User: The target is the serine/threonine-protein kinase RsbW from Nocardioides scoriae.

Target sequence: MTSTSVVTPEGPTVSNRPDVELRLPAESAYVAVLRMTTAGLAARLDFTLDDIEDLRMAVGEACALVLEHASARGDLRASFDLSDGSIRVSISADSEPGSEPDSDSFGWQVLTALTSDVRTHREGALLWVSFTVRSSITA

Starting nanobody, numbered sequentially along the chain: EVQLVESGGGLVQAGESLRLSCAASGSVFSEGPVGWYRQPPGKQREGVAAIISYDKKIYAESVKGRFAISKANAKNTVYLQMNSLRPEDTAVYYCKVNVGLEEYWGQGTQVTVSS

Backbone model:
């Protein structure tokens, strides 16, 4: 990691462990659990009701991106890192080899419109999508 | 409890237009994101268009320039204007709204575009 982090004062002592983790079956029925958990965590932050609704939509679209290419058997995973006025969400599923999220898709466009620092990568068989949402009050 | 009813679907030829309507049982379309989704035959449901915070409009790339989402809060209705329709736009179209912690979907309206 050699990009711009050398001058950033951001959390050099932060835990390597996310604040909240979930592991669920990779089925659309369990996406509601992720949306509910996200709303509950955001309620502990200084988020407006509109921010929470937008975040729930972003989580749903991110789940759809990783599940589109999900392998026959695997998990849907999510992790959440909470900061003052912001939340970073990472969502992953086991995916078909060689698949990538479509950056022209509706879901990608929703994520980039509602959130910041949208990233994807593969880690073995896992395809994951991550993004950050800040409260509109703190912006 | 929110009820959503889509209407305006039908059979049309490629190149023609349709306007879908989604009527709500209450004043809900100013409370959060509203959107149109579609399920093509044998495929997963996919997003088409949405209105999000600050009345910003988002479209799937495949429909940009052809479809337009709008809402009339006084009428509790969201619209999808679909121009220059193509056979690949054939699907059941659903509207969705988020109200509080709940997500509400309509029952769907069939759009069939023949070549």
């Amino acid at each position: 990691m050699t990009s711009t982090s050398v001058v950033t004062p951001e959390g050099p002592t932060v835990s390597n462990r996310p604040d909240v983790e979930l592991r669920l079956p990779a089925e659309s029925a369990y996406v509601a659990v992720l949306r509910m958990t996200t709303a509950g965590l955001a309620a502990r932050l200084d988020f407006t009701l509109d921010d929470i609704e937008d975040l729930r939509m972003a989580v749903g679209e991110a789940c759809a991106l990783v599940l589109e290419h999900a392998s026959a058997r695997g998990d849907l995973r999510a992790s959440f890192d909470l900061s003052d006025g912001s939340i970073r969400v990472s969502i992953s599923a086991d995916s078909e080899p060689g698949s990538e999220p479509d950056s022209d898709s509706f879901g990608w466009q929703v994520l980039t419109a509602l959130t910041s620092d949208v990233r994807t990568h593969r880690e073995g068989a896992l395809l994951w999508v991550s993004f950050t949402v800040r409260s509109s009050i703190t912006a | 409890e929110v009820q959503l009813v889509e209407s305006g679907g039908g059979l049309v030829q490629a190149g023609e237009s349709l306007r879908l309507s989604c009527a709500a049982s209450g004043s809900v379309f100013s409370e959060g994101p509203v959107g149109w989704y579609r399920q093509p035959p044998g495929k997963q449901r996919e997003g088409v268009a949405a209105i999000i915070s600050y009345d910003k409009k988002i479209y799937a790339e495949s429909v940009k320039g052809r479809f337009a989402i709008s809402k009339a809060n006084a009428k509790n209705t969201v619209y999808l204007q679909m121009n220059s329709l193509r056979p690949e736009d054939t699907a059941v179209y659903y509207c969705k709204v988020n109200v509080g912690l709940e997500e509400y979907w309509g029952q769907g309206t069939q759009v069939t575009v023949s070549s």

Model: All structures and binding effects here are computed, not measured.

User: The first round changes the nanobody's alanine 50 to threonine, tyrosine 54 to aspartate, isoleucine 58 to proline and asparagine 98 to leucine. What happens?

Model: This design is expected to be a weaker binder than the start, which remains the running best. No reliable pose emerges. Binder Ala50 and Ile58 originally rest against target Phe106, with Ile58 also reaching Gln109, Val110 and Ala113. Proline may distort the strand covering that largely hydrophobic patch.

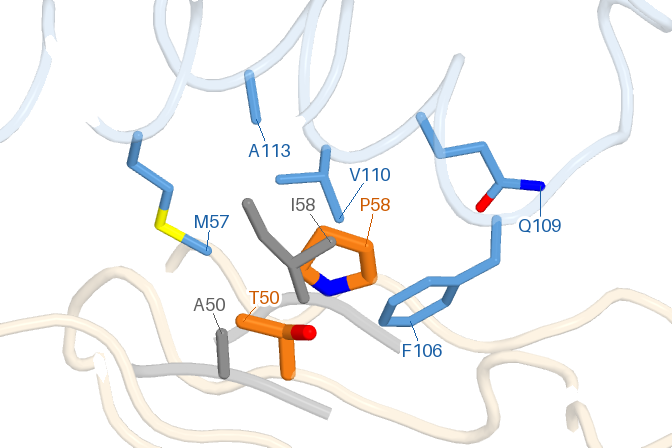
Isoleucine 58 to proline and alanine 50 to threonine near target Phe106 and Val110, with old side chains gray, new ones orange and target residues blue. Dashes in these pictures mark polar contacts in a single prediction; some don't hold up in repeat predictions, and the text doesn't count them.

User: What about isoleucine 52 to tyrosine, tyrosine 54 to serine and isoleucine 58 to valine?

Model: A much stronger binder is expected, and it becomes the running best. In CDR2, the larger Tyr52 adds target Val110 to its contacts with Met57 and Leu114. Binder position 54, previously without a steady partner, now hydrogen-bonds to target Asp54 through backbone and side chain. Val58 gives up only target Ala113. Better hydrophobic coverage and polar pairing may both contribute.

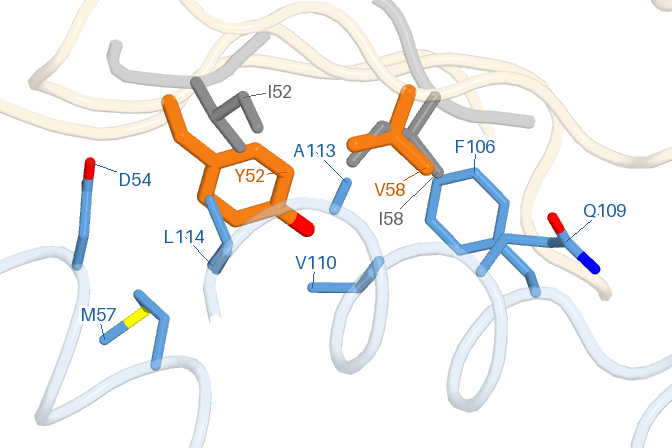
Isoleucine 52 to tyrosine and isoleucine 58 to valine beside target Met57, Phe106, Val110 and Leu114.

User: Building on that, tyrosine 52 to phenylalanine, tyrosine 59 to threonine and glycine 100 to serine?

Model: These are expected to make a weaker binder. Phe52 keeps tyrosine's partners, Thr59 gains a backbone bond to target Gln109, and position 100 switches its backbone bond from target Arg56 to Glu53. Binder Ser54 loses its side-chain bond to target Asp54, but other bonds appear, leaving the cause unclear.

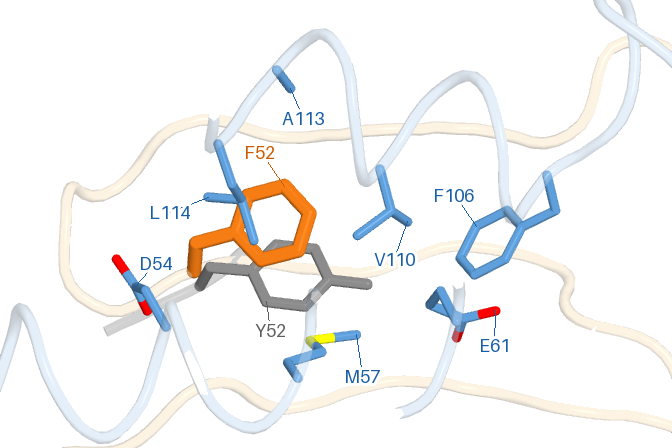
Tyrosine 52 to phenylalanine among target Met57, Val110 and Leu114.

User: And tyrosine 52 to leucine, serine 53 to tryptophan, tyrosine 59 to arginine and leucine 101 to threonine?

Model: The result is expected to be a much weaker binder, with no dependable placement. Binder Ser53 sits against target Asp50, Glu53 and Asp54, where tryptophan may not fit, and Leu52 removes the ring from the hydrophobic patch.

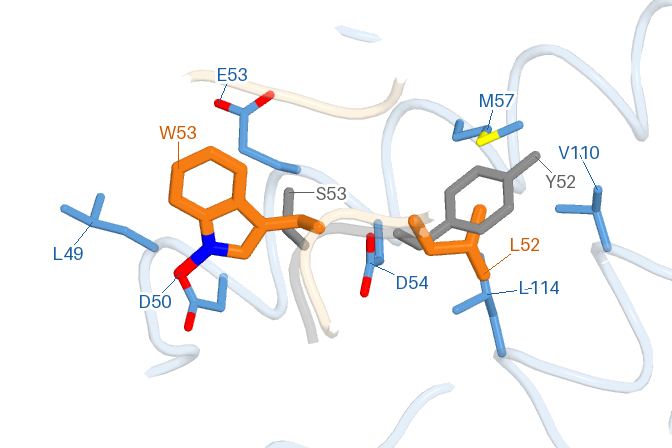
Tyrosine 52 to leucine and serine 53 to tryptophan near target Asp50, Asp54 and Met57.

User: How about proline 33 to tyrosine, serine 53 to tyrosine and valine 58 to aspartate?

Model: Expect a much weaker binder, again without a trustworthy pose. Two rings replace compact residues beside target Glu53, while Asp58 puts a charge where valine meets target Phe106 and Val110. Crowding or charge burial could be responsible.

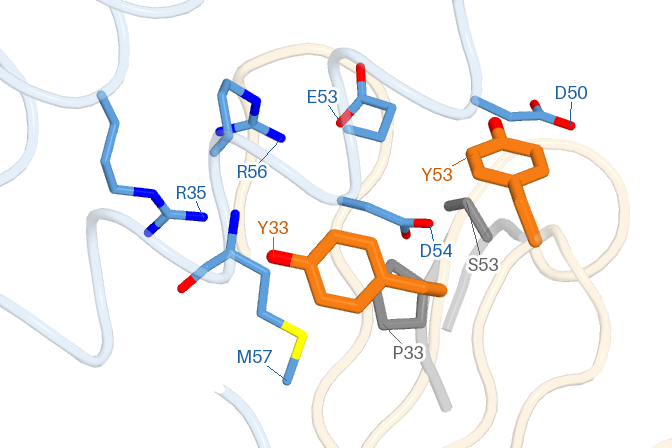
Proline 33 to tyrosine and serine 53 to tyrosine near target Glu53, Asp54 and Met57.

User: Serine 54 to phenylalanine, lysine 56 to leucine and tyrosine 59 to phenylalanine?

Model: This one is expected to be a weaker binder. Phe54 forfeits both of serine's bonds to target Asp54, a plausible cost. Leu56 merely touches target Ala113, whereas lysine bonds to its backbone and contacts Leu114. Position 59 stays peripheral.

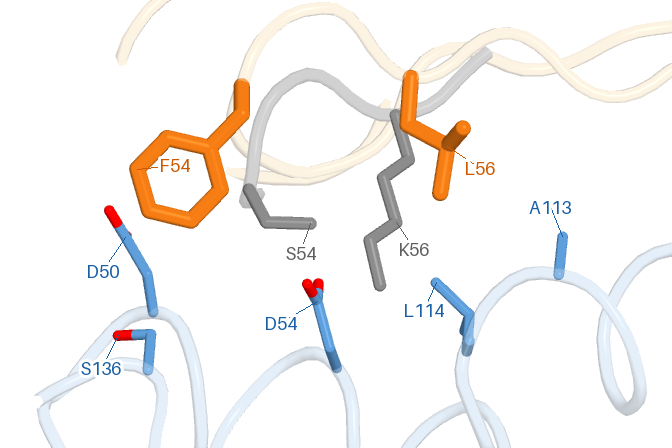
Serine 54 to phenylalanine and lysine 56 to leucine near target Asp54, Ala113 and Leu114.

User: What follows from phenylalanine 29 to isoleucine, serine 53 to proline and lysine 56 to threonine?

Model: A weaker binder is expected. Position 29 has no steady contact either way, and Thr56 keeps target Leu114 but drops the Ala113 bond. Pro53 still meets target Asp50 and Glu53, but proline has no backbone NH, and binder positions 53 and 54 both lose their backbone bonds to target Asp54.

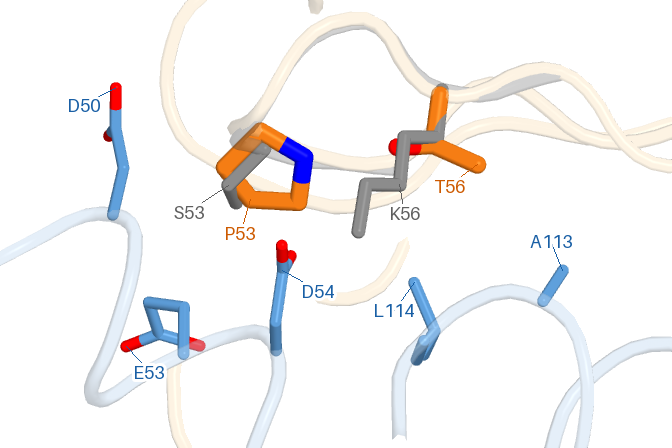
Serine 53 to proline and lysine 56 to threonine near target Asp54 and Leu114.

User: And phenylalanine 29 to isoleucine, glycine 32 to alanine, serine 53 to alanine and lysine 56 to threonine?

Model: This combination is expected to be a stronger binder and becomes the running best. Ala53 preserves serine's contacts, including the backbone bond to target Asp54. Ile29 and Thr56 behave as in the previous round, so the difference between the two rounds lies in alanine versus proline at 53, or in Ala32, which has no steady target contact. The contacts don't explain the gain over the earlier running best, especially as binder Glu31 now approaches the like-charged target Asp50.

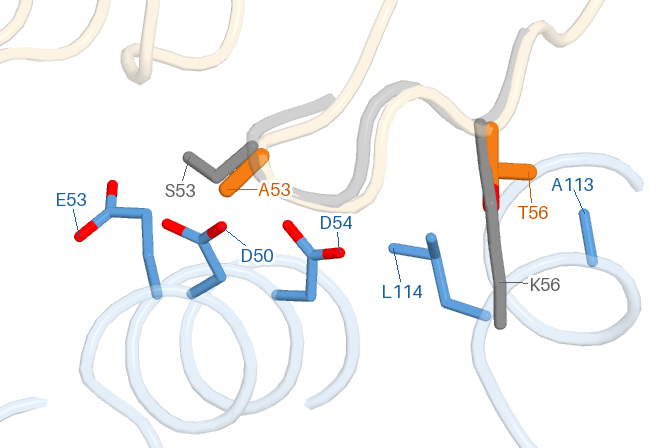
Serine 53 to alanine and lysine 56 to threonine beside target Asp50, Asp54 and Leu114.

User: From there, glutamate 31 to leucine, tyrosine 52 to lysine and serine 54 to proline?

Model: Together they are expected to give a much weaker binder, with no credible pose. Leu31 removes a possible repulsion, but Lys52 brings charge to the hydrophobic patch, and Pro54 cannot donate serine's bonds to target Asp54.

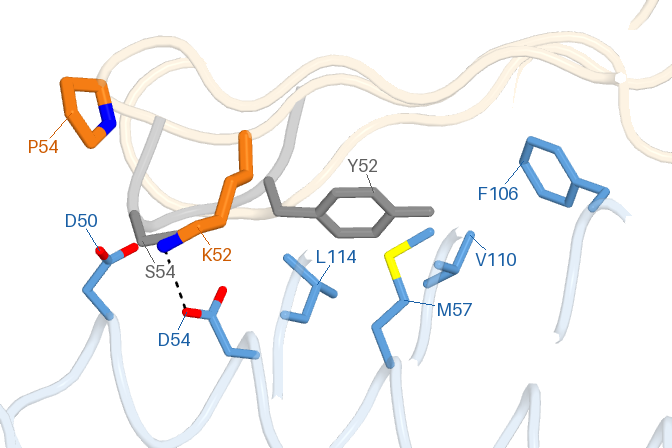
Tyrosine 52 to lysine and serine 54 to proline near target Asp54, Met57 and Leu114.

User: Proline 33 to leucine, tyrosine 52 to isoleucine, alanine 53 to histidine and serine 54 to arginine?

Model: That is expected to be a much weaker binder. Leu33 keeps proline's partners, and Ile52 trades target Val110 for Ala113. His53 bonds to target Asp54, but Arg54 finds no steady partner. Binder Thr56, Asn98 and Leu101 also lose contacts, suggesting a looser fit overall.

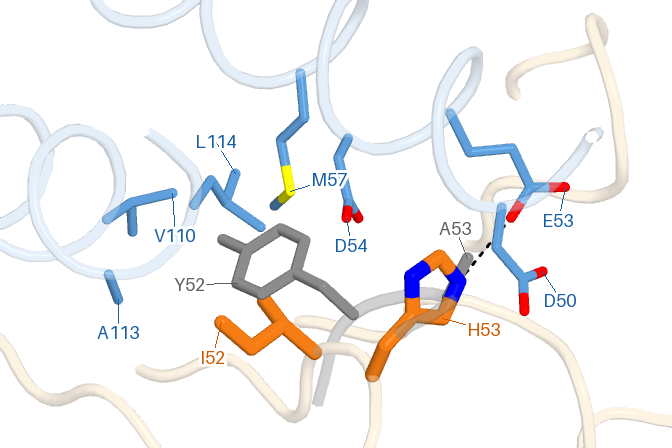
Tyrosine 52 to isoleucine and alanine 53 to histidine near target Asp54, Met57 and Val110.

User: What of glutamate 31 to aspartate, proline 33 to histidine and glycine 100 to isoleucine?

Model: The expectation is a weaker binder. Asp31 remains near target Asp50, and Ile100 retains the backbone bond to target Arg56. His33 keeps target Met57 but loses Glu53, so proline may fit this spot better.

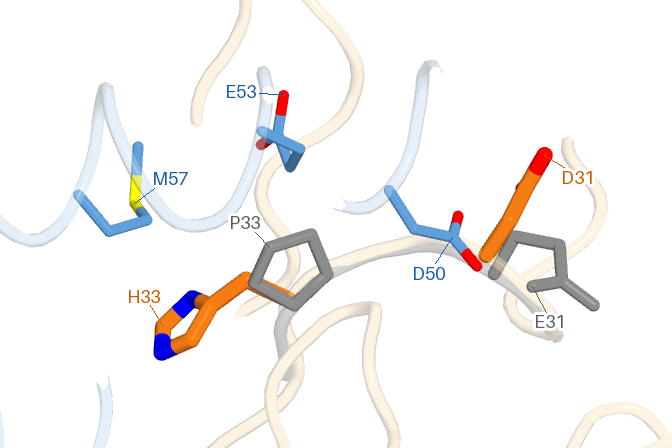
Glutamate 31 to aspartate and proline 33 to histidine near target Asp50, Glu53 and Met57.

User: Alanine 53 to arginine, asparagine 98 to aspartate, glycine 100 to arginine and leucine 101 to glycine?

Model: A much weaker binder is expected. Arg53 forms a salt bridge with target Asp50, and Asp98 with target Arg35, though Asp98 also nears the negative Glu53. In CDR3, Arg100 loses the backbone bond to target Arg56, and Gly101 gives up leucine's packing against Met36 and Arg56. Those losses may outweigh the new charge pairs.

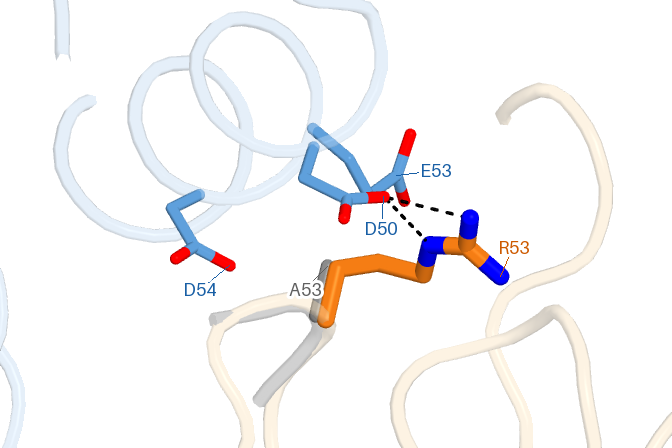
Alanine 53 to arginine beside target Asp50, Glu53 and Asp54.

User: Tyrosine 52 to arginine, alanine 53 to serine, glycine 100 to arginine and leucine 101 to valine?

Model: This too is expected to be a much weaker binder, and the pose shifts. Arg52 pairs with target Asp54 but leaves Met57 and Val110. Ser53 turns to target Glu53, and Val101 bonds to target Arg35. Binder Ser54 loses both bonds to target Asp54, and Arg100 only grazes target Arg56. The new polar contacts seem poor replacements.

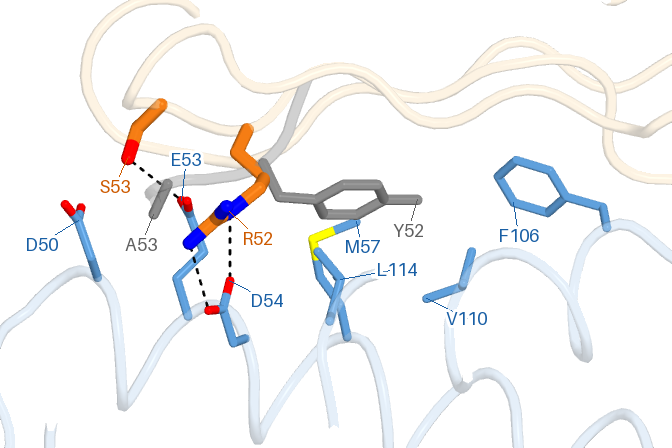
Tyrosine 52 to arginine and alanine 53 to serine near target Glu53, Asp54 and Met57.

User: How do proline 33 to serine, tyrosine 52 to phenylalanine, alanine 53 to lysine and asparagine 98 to aspartate fare?

Model: They are expected to yield a weaker binder. Phe52 still covers the hydrophobic patch, Asp98 stays on target Met57, and Lys53 makes salt bridges with target Asp50 and Glu53. However, Ser33 loses target Glu53, and binder positions 53 and 54 lose their bonds to target Asp54, which may matter more.

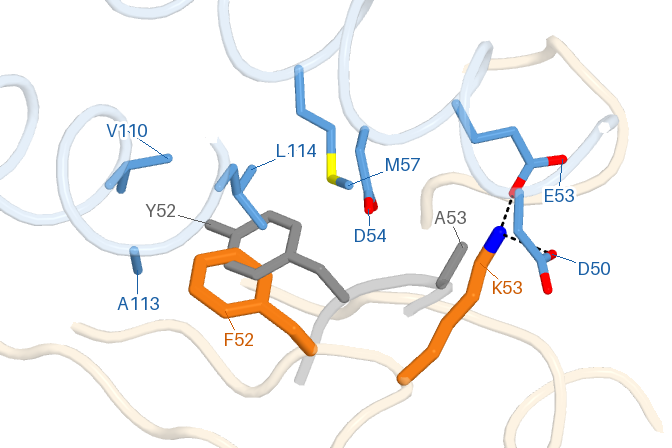
Tyrosine 52 to phenylalanine and alanine 53 to lysine near target Asp50, Glu53 and Met57.

User: And tyrosine 52 to phenylalanine, alanine 53 to arginine and asparagine 98 to aspartate?

Model: Here a much weaker binder is expected. Phe52 keeps its partners, Arg53 pairs with target Asp50, and Asp98 leaves target Met57 for Arg35. Again CDR2 loses its bonds to target Asp54, suggesting that salt bridges don't compensate.

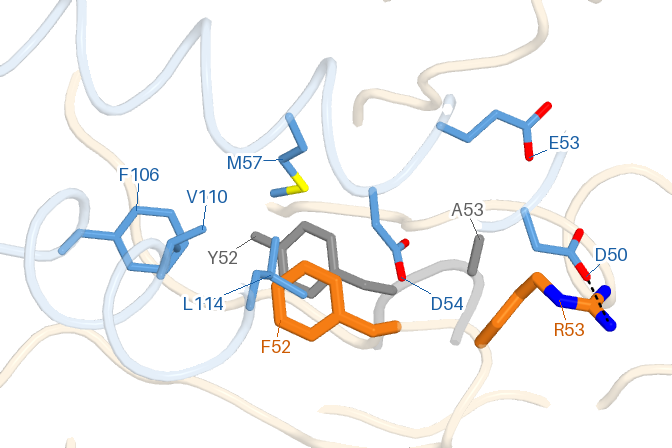
Tyrosine 52 to phenylalanine and alanine 53 to arginine near target Asp50, Asp54 and Met57.

User: Valine 58 to lysine, asparagine 98 to phenylalanine and glycine 100 to asparagine?

Model: The design is expected to be a much weaker binder and has no convincing pose. Lys58 brings charge to valine's place against target Phe106 and Val110, and Phe98 may crowd target Met57, but neither edit is isolated.

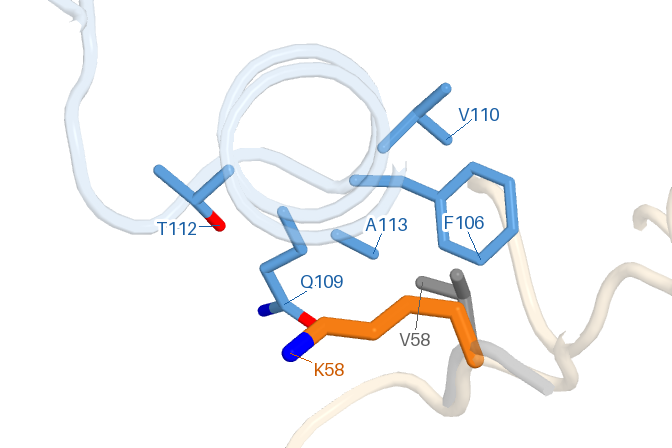
Valine 58 to lysine near target Phe106, Gln109 and Val110.

User: Glutamate 31 to isoleucine, alanine 53 to arginine and asparagine 98 to aspartate?

Model: These are expected to produce a weaker binder. Ile31 removes the like-charge contact with target Asp50, and Asp98 pairs with target Arg35. Yet Arg53 touches only target Asp50, and binder positions 53 and 54 lose their backbone bonds to target Asp54, a possible explanation.

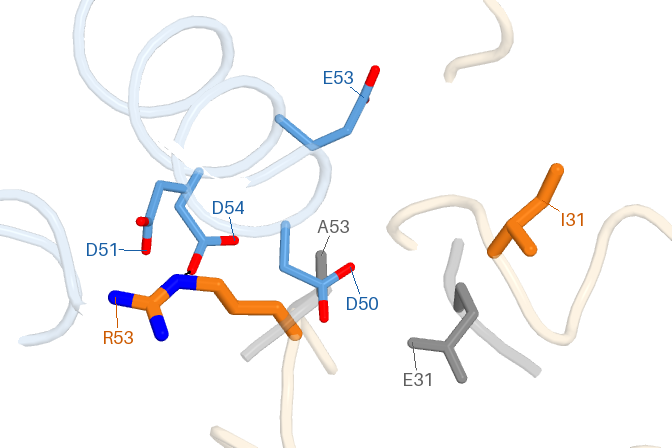
Glutamate 31 to isoleucine and alanine 53 to arginine near target Asp50, Glu53 and Asp54.

User: Which design is best overall, and what does this target want?

Model: The round eight design, carrying the edits from rounds two and eight, is expected to be a much stronger binder than the start and has a confidently modelled interface.

Final sequence: EVQLVESGGGLVQAGESLRLSCAASGSVISEAPVGWYRQPPGKQREGVAAIYASDTKVYAESVKGRFAISKANAKNTVYLQMNSLRPEDTAVYYCKVNVGLEEYWGQGTQVTVSS

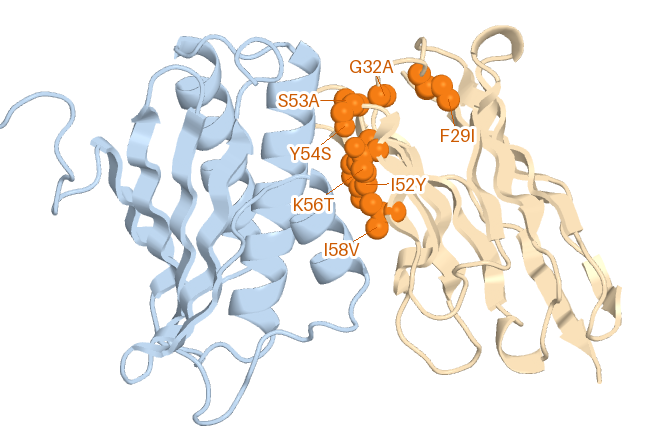
The final complex, with the target pale blue, the binder pale orange and side chains that differ from the start as orange spheres.

The predictions favor hydrophobic coverage of the target's helices: binder Tyr52 against target Met57, Val110 and Leu114, Thr56 beside Leu114, and Tyr37, Ala50 and Val58 around target Phe106. At the acidic patch they favor small residues, with binder Ala53 and Ser54 hydrogen-bonding to target Asp54. Compact Pro33 and neutral Asn98 meet target Met57, while Gly100 and Leu101 engage target Arg56 through a backbone bond and packing, respectively.

Because the edits come in groups, individual blame is tentative, but the predictions disfavor charge at binder positions 52 and 58, proline or bulk at 53 and 54, and salt bridges gained at the expense of existing packing and hydrogen bonds.